# Mutants of a minibinder against Copidosoma floridanum odorant-binding protein 4

Target, odorant-binding protein 4: MNKSILIIVAACISFVFAEPKESVLIPDFRRKDVLRARQSFCYAGNGFNDEKLREIKEFRIYPSDDSYYCYTGCFTTETKSIITGEKVFSEQYIKAALYRTFPEKKANSIIAKCKNIKVSKDICDAGKTIHSCFTIQQIVLADFIGYLDSDVI

Starting binder: DDYDDFYEELMELLMFLVYLAELLRRIIKAIKNGNPKYDEEEVQKIIRMFKETYRKILKLIDDDDDDDDDDDEKELKKLIREFLKALLKLIN

The predicted pose of the binder on its target:
């Protein structure tokens, strides 16, 4: 039943959206609904969820599998080239969260150190690389890549 | 200011709808390429957000639709309604 809905929606989207990739309208990632949509998208394909995110945020207990790194790569990257599959870190998905915690000057400095890092086209490896870039700065990236119902945003 | 608020909200909702459509497109492409099973509950959340955003756009246009609209506003609202109707028919 739900797979049938997916197939129908896929047909609709494929029929309606034959658009060039270079002119993508980007929604405002300060909005809760926009953030939740990306969070659900990155949960869906990567075995990550609110329970796993909560364990990291509250107890600093990371999953034993790769789900956190896969989620992180999904959440924090975009495809730079459809042809090569190259990924690039995109600050737009975490910038608002960083600004809520840090002054803009410091948040921009944190982002700048990771902005040009080269990442794998494999999103799990990309997530591991991005996580490490924040960890070197003594920043727990998990606090900034999604939210829980208990978070104030 | 009231017109600015209307067009700002409309633009934000349209941008979000297009974004949700792109997310669904990526999920469907991944499934077609043999990716492991997707978490159905999370996909359903995205589908529900898409349907809700669609309804909000229609309501926003319908609540603002009056005889005082100029020709450009009427044409824009007509085009958006036609686009949304096509999406709804394809989903159903």
């Amino acid at each position: 039943m739900n797979k049938s809905i997916l197939i129908i929606v896929a047909a609709c989207i494929s029929f309606v959206f034959a658009e060039p990739k270079e002119s993508v309208l980007i929604p405002d990632f300060r909005r809760k609904d926009v953030l939740r949509a990306r969070q659900s998208f990155c949960y869906a394909g990567n075995g990550f969820n609110d329970e796993k995110l909560r364990e990291i945020k509250e107890f600093r207990i990371y999953p034993s599998d790769d789900s956190y790194y896969c989620y992180t790569g999904c959440f924090t990257t975009e495809t730079k080239s459809i042809i090569t599959g190259e990924k690039v870190f995109s600050e737009q998905y975490i910038k608002a969260a960083l600004y809520r915690t840090f002054p803009e000057k410091k948040a921009n400095s944190i982002i700048a150190k990771c902005k040009n890092i080269k990442v794998s086209k494999d999103i799990c490896d990309a997530g591991k690389t991005i996580h490490s870039c924040f960890t070197i700065q003594q920043i727990v990236l998990a606090d900034f890549i999604g939210y829980l119902d208990s978070d104030v945003i | 200011d009231d017109y600015d608020d209307f067009y700002e909200e409309l633009m934000e909702l349209l941008m979000f709808l297009v974004y949700l459509a792109e997310l669904l497109r990526r999920i469907i492409k991944a499934i077609k390429n043999g990716n492991p099973k997707y978490d159905e509950e999370e996909v359903q959340k995205i589908i529900r957000m898409f349907k809700e955003t669609y309804r909000k756009i229609l309501k926003l246009i319908d609540d603002d639709d009056d005889d005082d609209d100029d020709d450009d506003e009427k044409e824009l609202k007509k085009l958006i309604r036609e686009f949304l109707k096509a999406l709804l028919k394809l989903i159903n």

All structures and effects on binding described here were predicted by computation, and none was measured.

## R25N + R26Y + E42R + Q44G

Predicted affinity fell far below that of the parent (the best design so far, here the starting binder), and no reliable complex was modelled. Binder E42 had hydrogen-bonded to target S40 and rested against Y43 and A44, while binder R26 had formed a salt bridge with target E78. Both interactions were probably disrupted, and glycine may also have destabilized the binder's second helix.

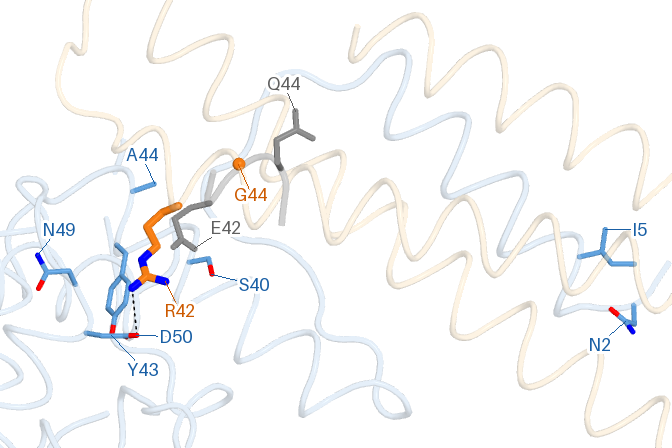
E42R and Q44G are shown with target S40, Y43 and A44, with old side chains in gray, new ones in orange and target residues in blue. In every panel, a dashed line is a polar contact in that particular model; the text counts only contacts that most of the models share.

## M15A + L23S + I27L

This mutant had much lower predicted affinity and could not be placed on the target with confidence. In the parent, binder M15 lay against target P27, and binder L23 and I27 both met target F41, with L23 also covering target A37. A small, polar serine would be a poor partner for that nonpolar surface, although its effect was not isolated.

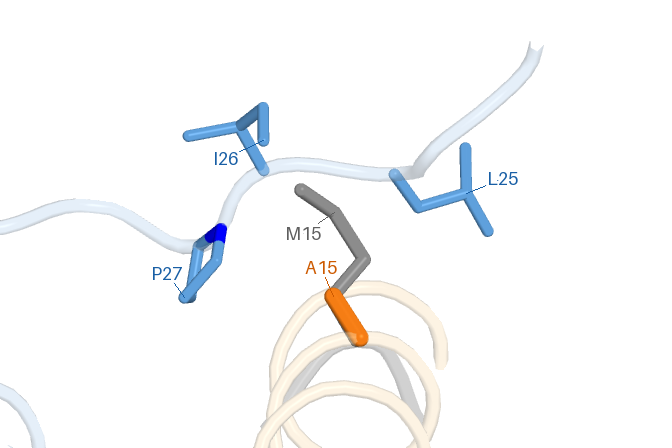
M15A is overlaid on the parent's pose beside target L25, I26 and P27.

## E42S + K45H + M49Q

Predicted affinity decreased sharply, leaving no dependable binding mode. Binder E42 had bonded to target S40, which binder K45 only grazed, and binder M49 had lain across target R36 and A37. Serine may be too short to replace the glutamate, and glutamine too polar to replace the methionine.

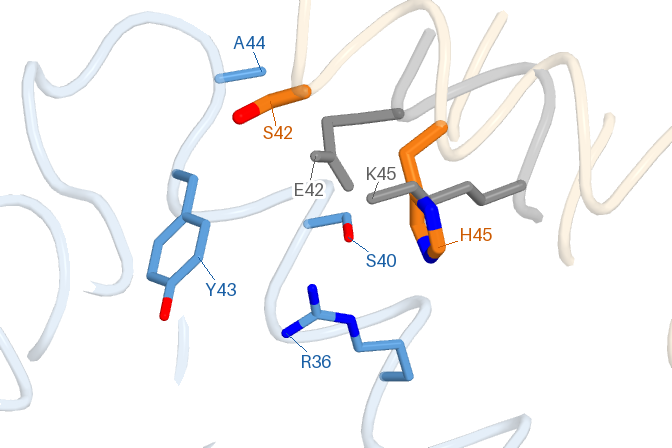
E42S and K45H appear with target R36, S40, Y43 and A44.

## M15Q + L23K + R25L + I46L

A large decrease in predicted affinity followed, and the binder's placement became uncertain. L23K put a charge where leucine had covered target A37 and F41, and burying a charge without a partner is generally costly. M15Q added polarity beside target P27, and I46L altered the side chain that had fitted against target S40 and F41, so these too may have contributed.

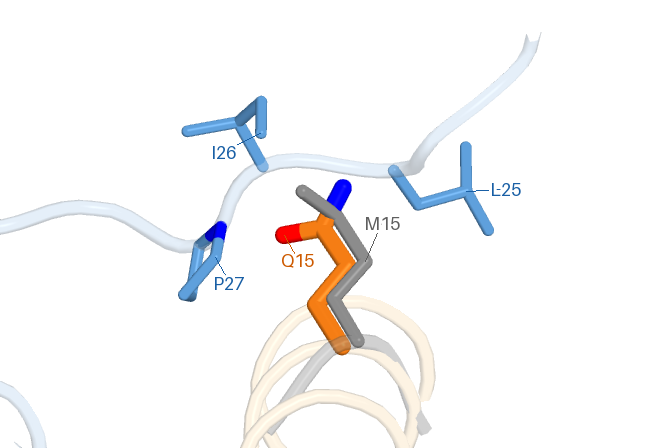
M15Q is superimposed on the parent's pose near target L25, I26 and P27.

## L20I + R26Q + E40R

Predicted affinity was essentially unchanged, and the parent was retained. Binder Q26 still lay against target F41, but had neither arginine's salt bridge to target E78 nor its closeness to the like-charged target R38, changes that may have offset each other. Binder I20 and R40 made no consistent contact. The binder also shifted, bringing its V18 against target L25 and its L87 against target F15.

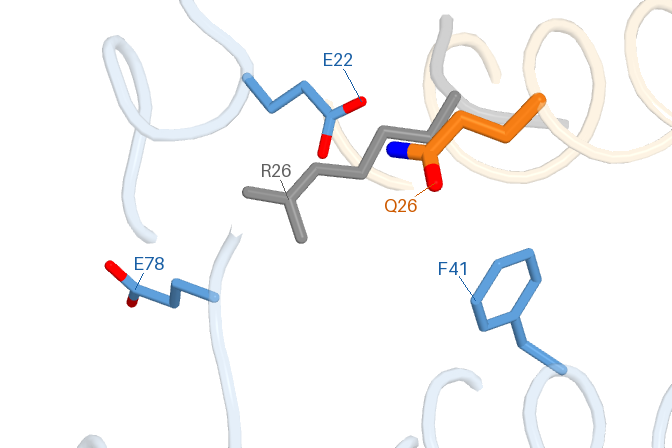
R26Q is drawn with target E22, F41 and E78.

## M15L + L90M + I91V

These mutations left predicted affinity about level and were not carried forward. Binder L15 touched target P27 more lightly than methionine had, binder M90 brushed target V16 as leucine had, and binder position 91 remained without a lasting contact. Conservative nonpolar exchanges appeared to be tolerated at these sites.

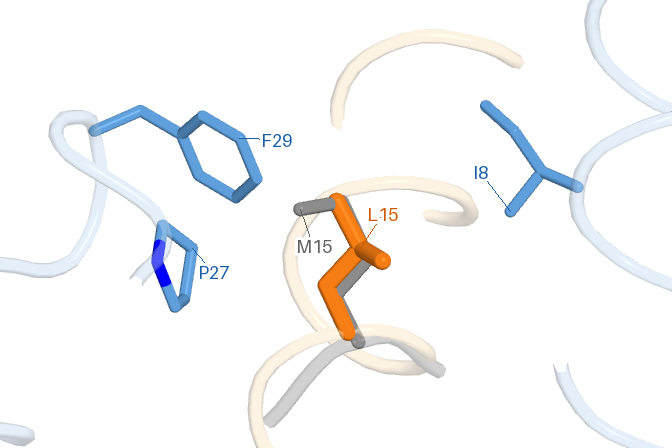
M15L is shown near target I8, P27 and F29, with the parent laid onto the mutant's pose.

## Y19W + A21I + E40L + I91K

Predicted affinity was lower than the parent's. Binder Y19 had nestled against target P27 and F29 and hydrogen-bonded to target R38. Tryptophan spread over target P27, V34, A37, R38 and Y93, but lost the hydrogen bond and the F29 contact. The other mutated sites had no stable contacts before or after, which suggests that tyrosine's fit and hydroxyl group were worth more than a larger ring.

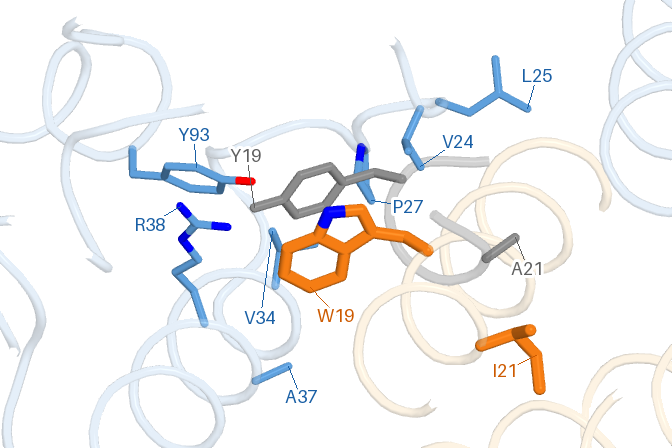
Y19W and A21I appear with target P27, V34, A37, R38 and Y93.

## L23F + R25K + I46M + L90F

Predicted affinity dropped steeply, and no convincing complex emerged. Binder L23 and I46 had both fitted against target F41, whereas binder R25 and L90 had made only marginal contacts. Phenylalanine and methionine kept the region around F41 nonpolar, so the result hints that size and shape matter there as well.

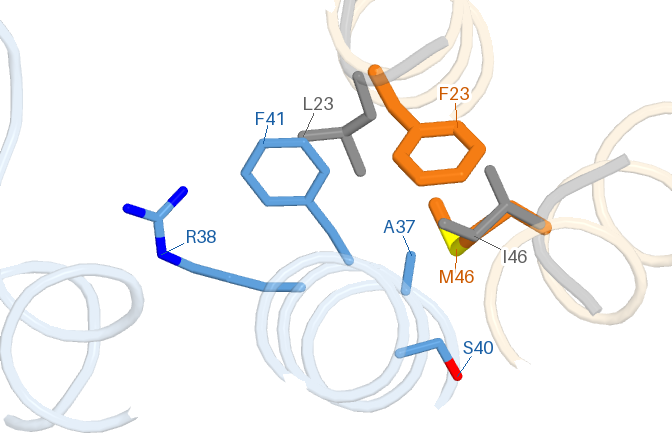
I46M and L23F are overlaid on the parent's pose with target A37, R38, S40 and F41.

## L20S + L23E + I27V + I28V

The mutant's predicted affinity was far lower, with no well-defined pose. L23E introduced a carboxylate where the binder had covered target A37 and F41, L20S added polarity near target A37, and I27V shortened another partner of target F41. Together they probably eroded the nonpolar face of the binder's first helix.

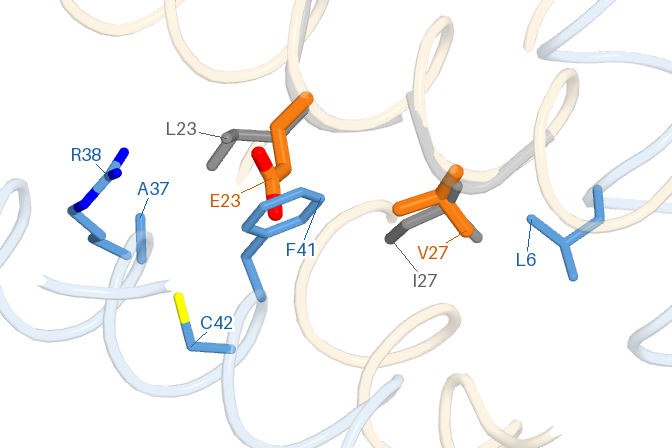
L23E and I27V are placed on the parent's pose beside target A37, R38 and F41.

## E12D + L24R + E42R

Predicted affinity decreased greatly, and the complex could not be modelled reliably. Binder E12 had formed a salt bridge with target R31, which the shorter aspartate might not reach. E42R replaced the hydrogen-bond partner of target S40 with a longer, oppositely charged residue. Binder L24 had no regular target contact, but arginine there could have disturbed the binder's own packing.

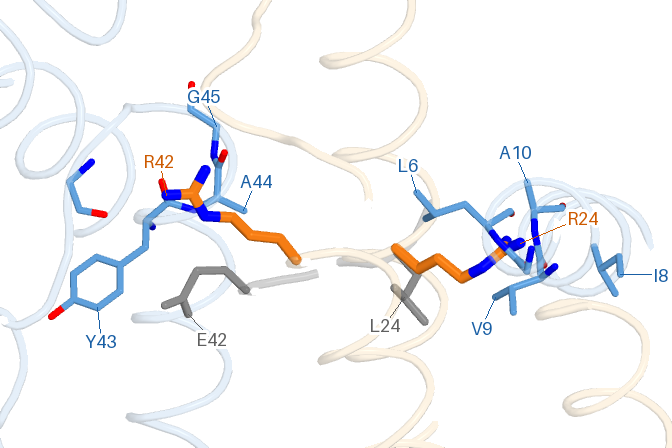
E42R and L24R are superimposed on the parent's pose, with target residues including I5, V9, Y43 and A44.

## R26K + Y38I + E40M

Predicted affinity increased, and this mutant became the parent. Binder K26 kept the contact with target F41, formed a salt bridge with target E22 in place of E78, and was no longer close to target R38. Binder loop residue I38 only skimmed target A44 and G45, where tyrosine had packed, and binder M40 made no persistent contact. Relief of charge repulsion without giving up ion pairing is a plausible explanation, but R26K was not tested alone.

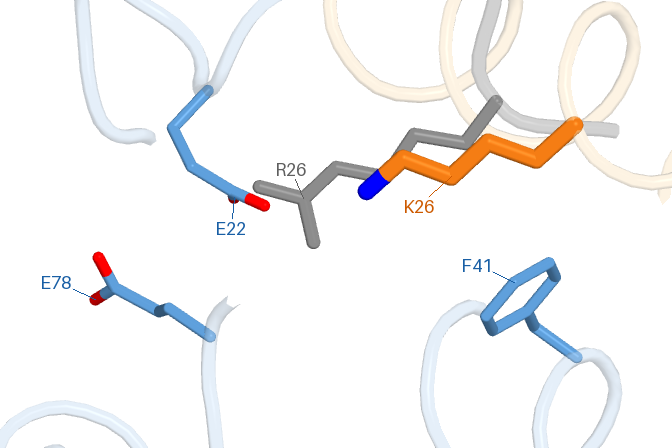
R26K is shown with target E22, F41 and E78.

## M15A + E42A + I46L

Relative to the new parent, predicted affinity decreased. Binder A42 still met target Y43 and A44 but could not hydrogen-bond to S40. Binder position 15 exchanged target I8 and I26 for P27 while keeping L25, and binder L46 added target A37 to S40 and F41. Elsewhere, binder V18 and R25 lost packing with target C12 and F15, respectively. These losses apparently outweighed the gains, which included binder Y19 against target V34 and binder L79 against target V9.

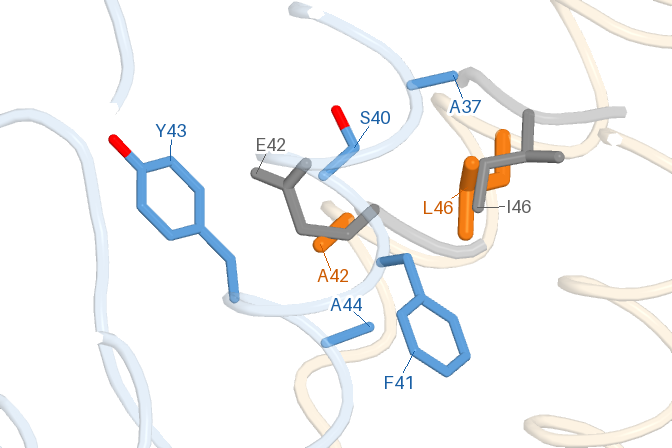
E42A and I46L are drawn with target A37, S40, F41, Y43 and A44.

## E22V + F83N + L87F

Predicted affinity was much lower, and no trustworthy pose remained. In the parent, F83 on the binder's third helix covered target C12 and V16, binder E22 leaned on target F15, and binder L87 grazed target V16. Replacing an aromatic ring with a small amide probably suited this hydrophobic target helix poorly, though the other mutations may share responsibility.

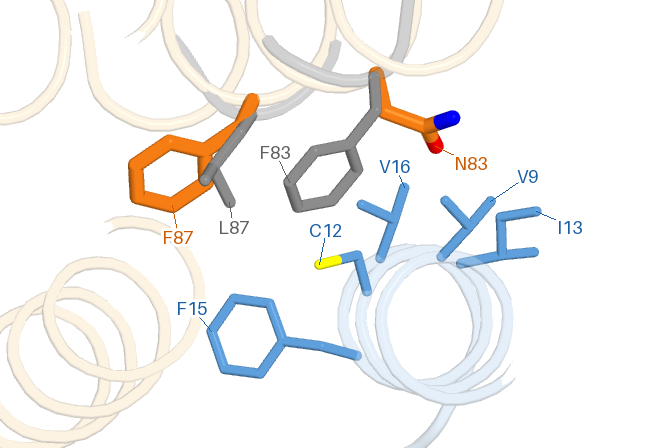
F83N and L87F are overlaid on the parent's pose near target C12, F15 and V16.

## E22A + I27A + I46V + M49I

This combination caused a large decrease in predicted affinity. Binder A22 and A27 scarcely reached target F15 and F41, respectively. Binder V46 still met target S40 and F41, but binder I49 kept only target A37 and lost R36. Binder R25 also parted from target F15. Shorter side chains seem to have thinned the interface, a cost not repaid by separating binder K45 from the like-charged target R36.

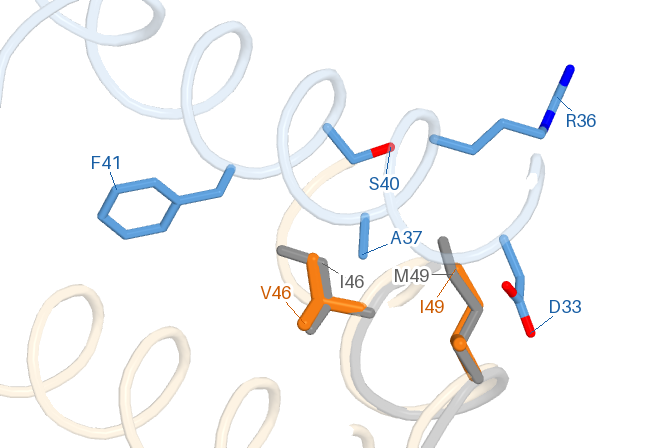
I46V and M49I appear with target R36, A37, S40 and F41.

## M11Q + M15A + L17I + V18Q

Predicted affinity was higher, and all four mutations were carried into the next parent. Binder M11 had packed only against target I8, whereas Q11 also met target S4 and I7 and hydrogen-bonded to S4. Binder position 18 left target C12 and F15, its glutamine resting on target S23 and bonding to the L25 backbone. Binder A15 retained only target L25, and binder I17 had no stable contact.

Elsewhere, binder D4 gained a hydrogen bond to target N2, binder L10 and Y19 gained packing with target I8 and V34, respectively, and binder E22 and R25 withdrew from target F15. The new hydrogen bonds may explain the increase, but no mutation was isolated. M15A had also appeared in mutants with lower predicted affinity, so its own contribution remained unclear.

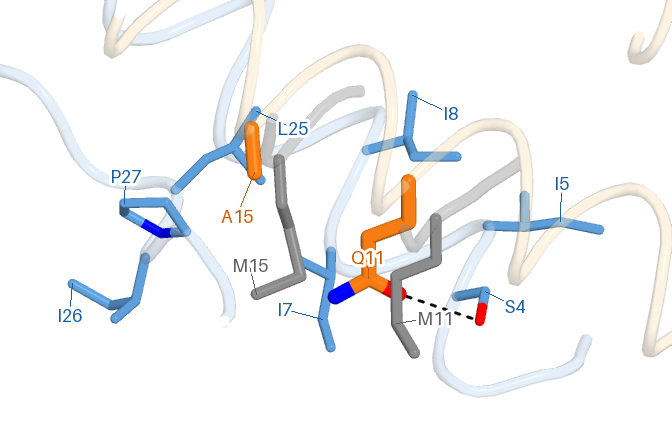
M11Q and M15A are shown with target S4, I7, I8, L25 and I26.

## L10I + E12M + I46A + E82L

Predicted affinity fell sharply, and the binding mode became uncertain. E12M removed the charge that had paired with target R31, although that charge had also been near the acidic target D28. I46A cut away most of the side chain that had met target S40 and F41, and L10I reshaped a partner of target I8. Any relief of repulsion was presumably small beside these changes.

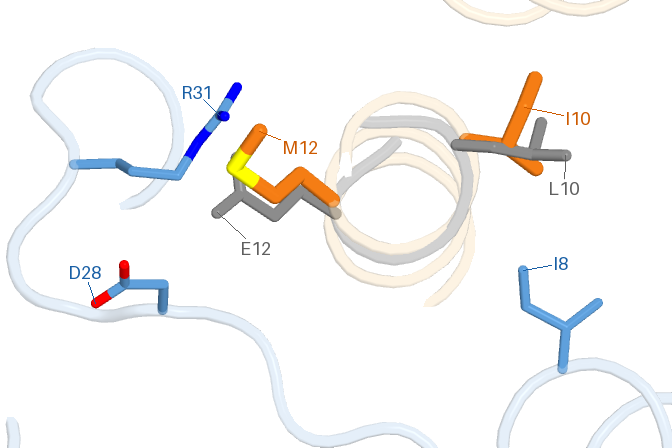
E12M and L10I are placed on the parent's pose with target I8, D28 and R31.

## E12T + L20M + L87K

Far lower predicted affinity resulted, without a credible model of the complex. Threonine could not preserve the salt bridge from binder E12 to target R31, and L87K put a charge where leucine had lain against target F15. Either could have been costly, and an effect of L20M, at a site only lightly touching target A37, could not be excluded.

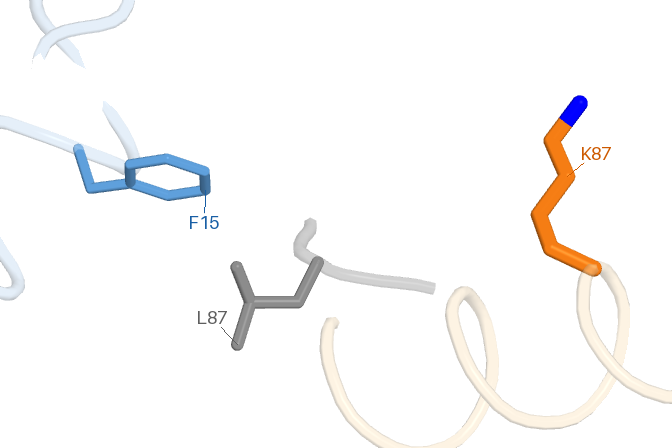
L87K is superimposed on the parent's pose beside target F15.

## Y7L + Q11M + L23F + I38Y

Predicted affinity decreased greatly, and the binder shifted on the target. Restoring binder M11 traded the hydrogen bond with target S4 for packing against target L25, while binder position 7 moved from target I5 to S4. Binder F23 kept target F41 but lost A37, and the restored binder Y38 met target A44. Binder Q18 lost its contacts with target S23 and L25, and binder M49 left target R36, suggesting that the disruption spread beyond the mutated sites.

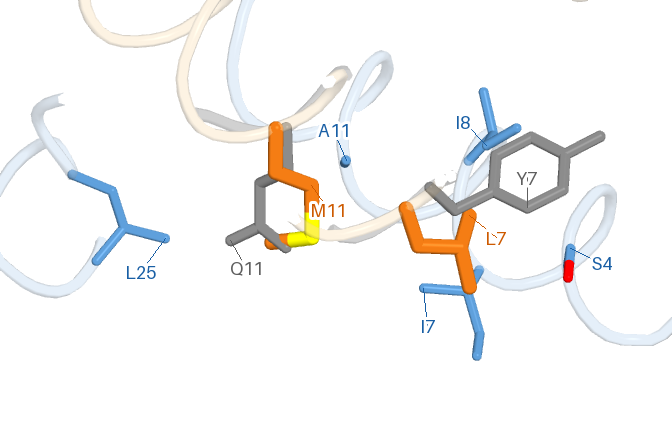
Q11M and Y7L appear with target S4, I7, I8 and L25, with the parent laid onto the mutant's pose.

## M11Q + M15A + L17I + V18Q + R26K + Y38I + E40M

The best design combined the two retained sets of mutations. Its predicted affinity was far higher than that of the starting binder, and its interface was modelled with confidence.

Final binder: DDYDDFYEELQELLAFIQYLAELLRKIIKAIKNGNPKIDMEEVQKIIRMFKETYRKILKLIDDDDDDDDDDDEKELKKLIREFLKALLKLIN

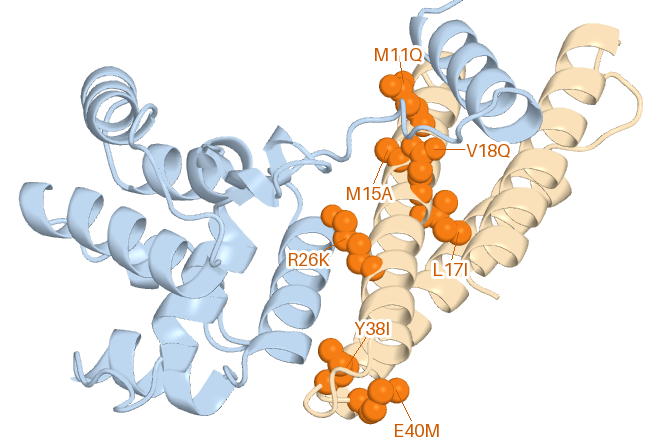
The whole final complex is shown with the target in pale blue, the binder in pale orange and side chains that differ from the start as orange spheres.

Because every mutant carried several mutations, preferences at single positions are inferences. The predictions favored closely fitting nonpolar side chains over the target helix bearing A37 and F41, supplied by binder F16, L23, I27, I46 and M49. The target's N-terminal helix was also met by nonpolar residues, with binder Y3 and Y7 on target I5, binder L10, L14 and I80 on target I8, and binder L79, F83, A86, L87 and L90 around target C12 and F15.

Around these patches, the predictions favored polar groups able to reach specific partners: binder E12 for target R31, binder Y19 for target R38, binder E42 for target S40, and binder Q11 and Q18 for target S4 and the L25 backbone. Lysine was favored at binder position 26, against target F41, although its salt bridge with target E22 did not persist in the final model.

The predictions disfavored polar, charged or aromatic replacements for binder L23, and polar or charged ones for binder F83 and L87. Every mutant that altered binder E12, Y19, E42, I46 or M49 also had lower predicted affinity, so the predictions favored leaving these side chains intact over even the conservative substitutions tried.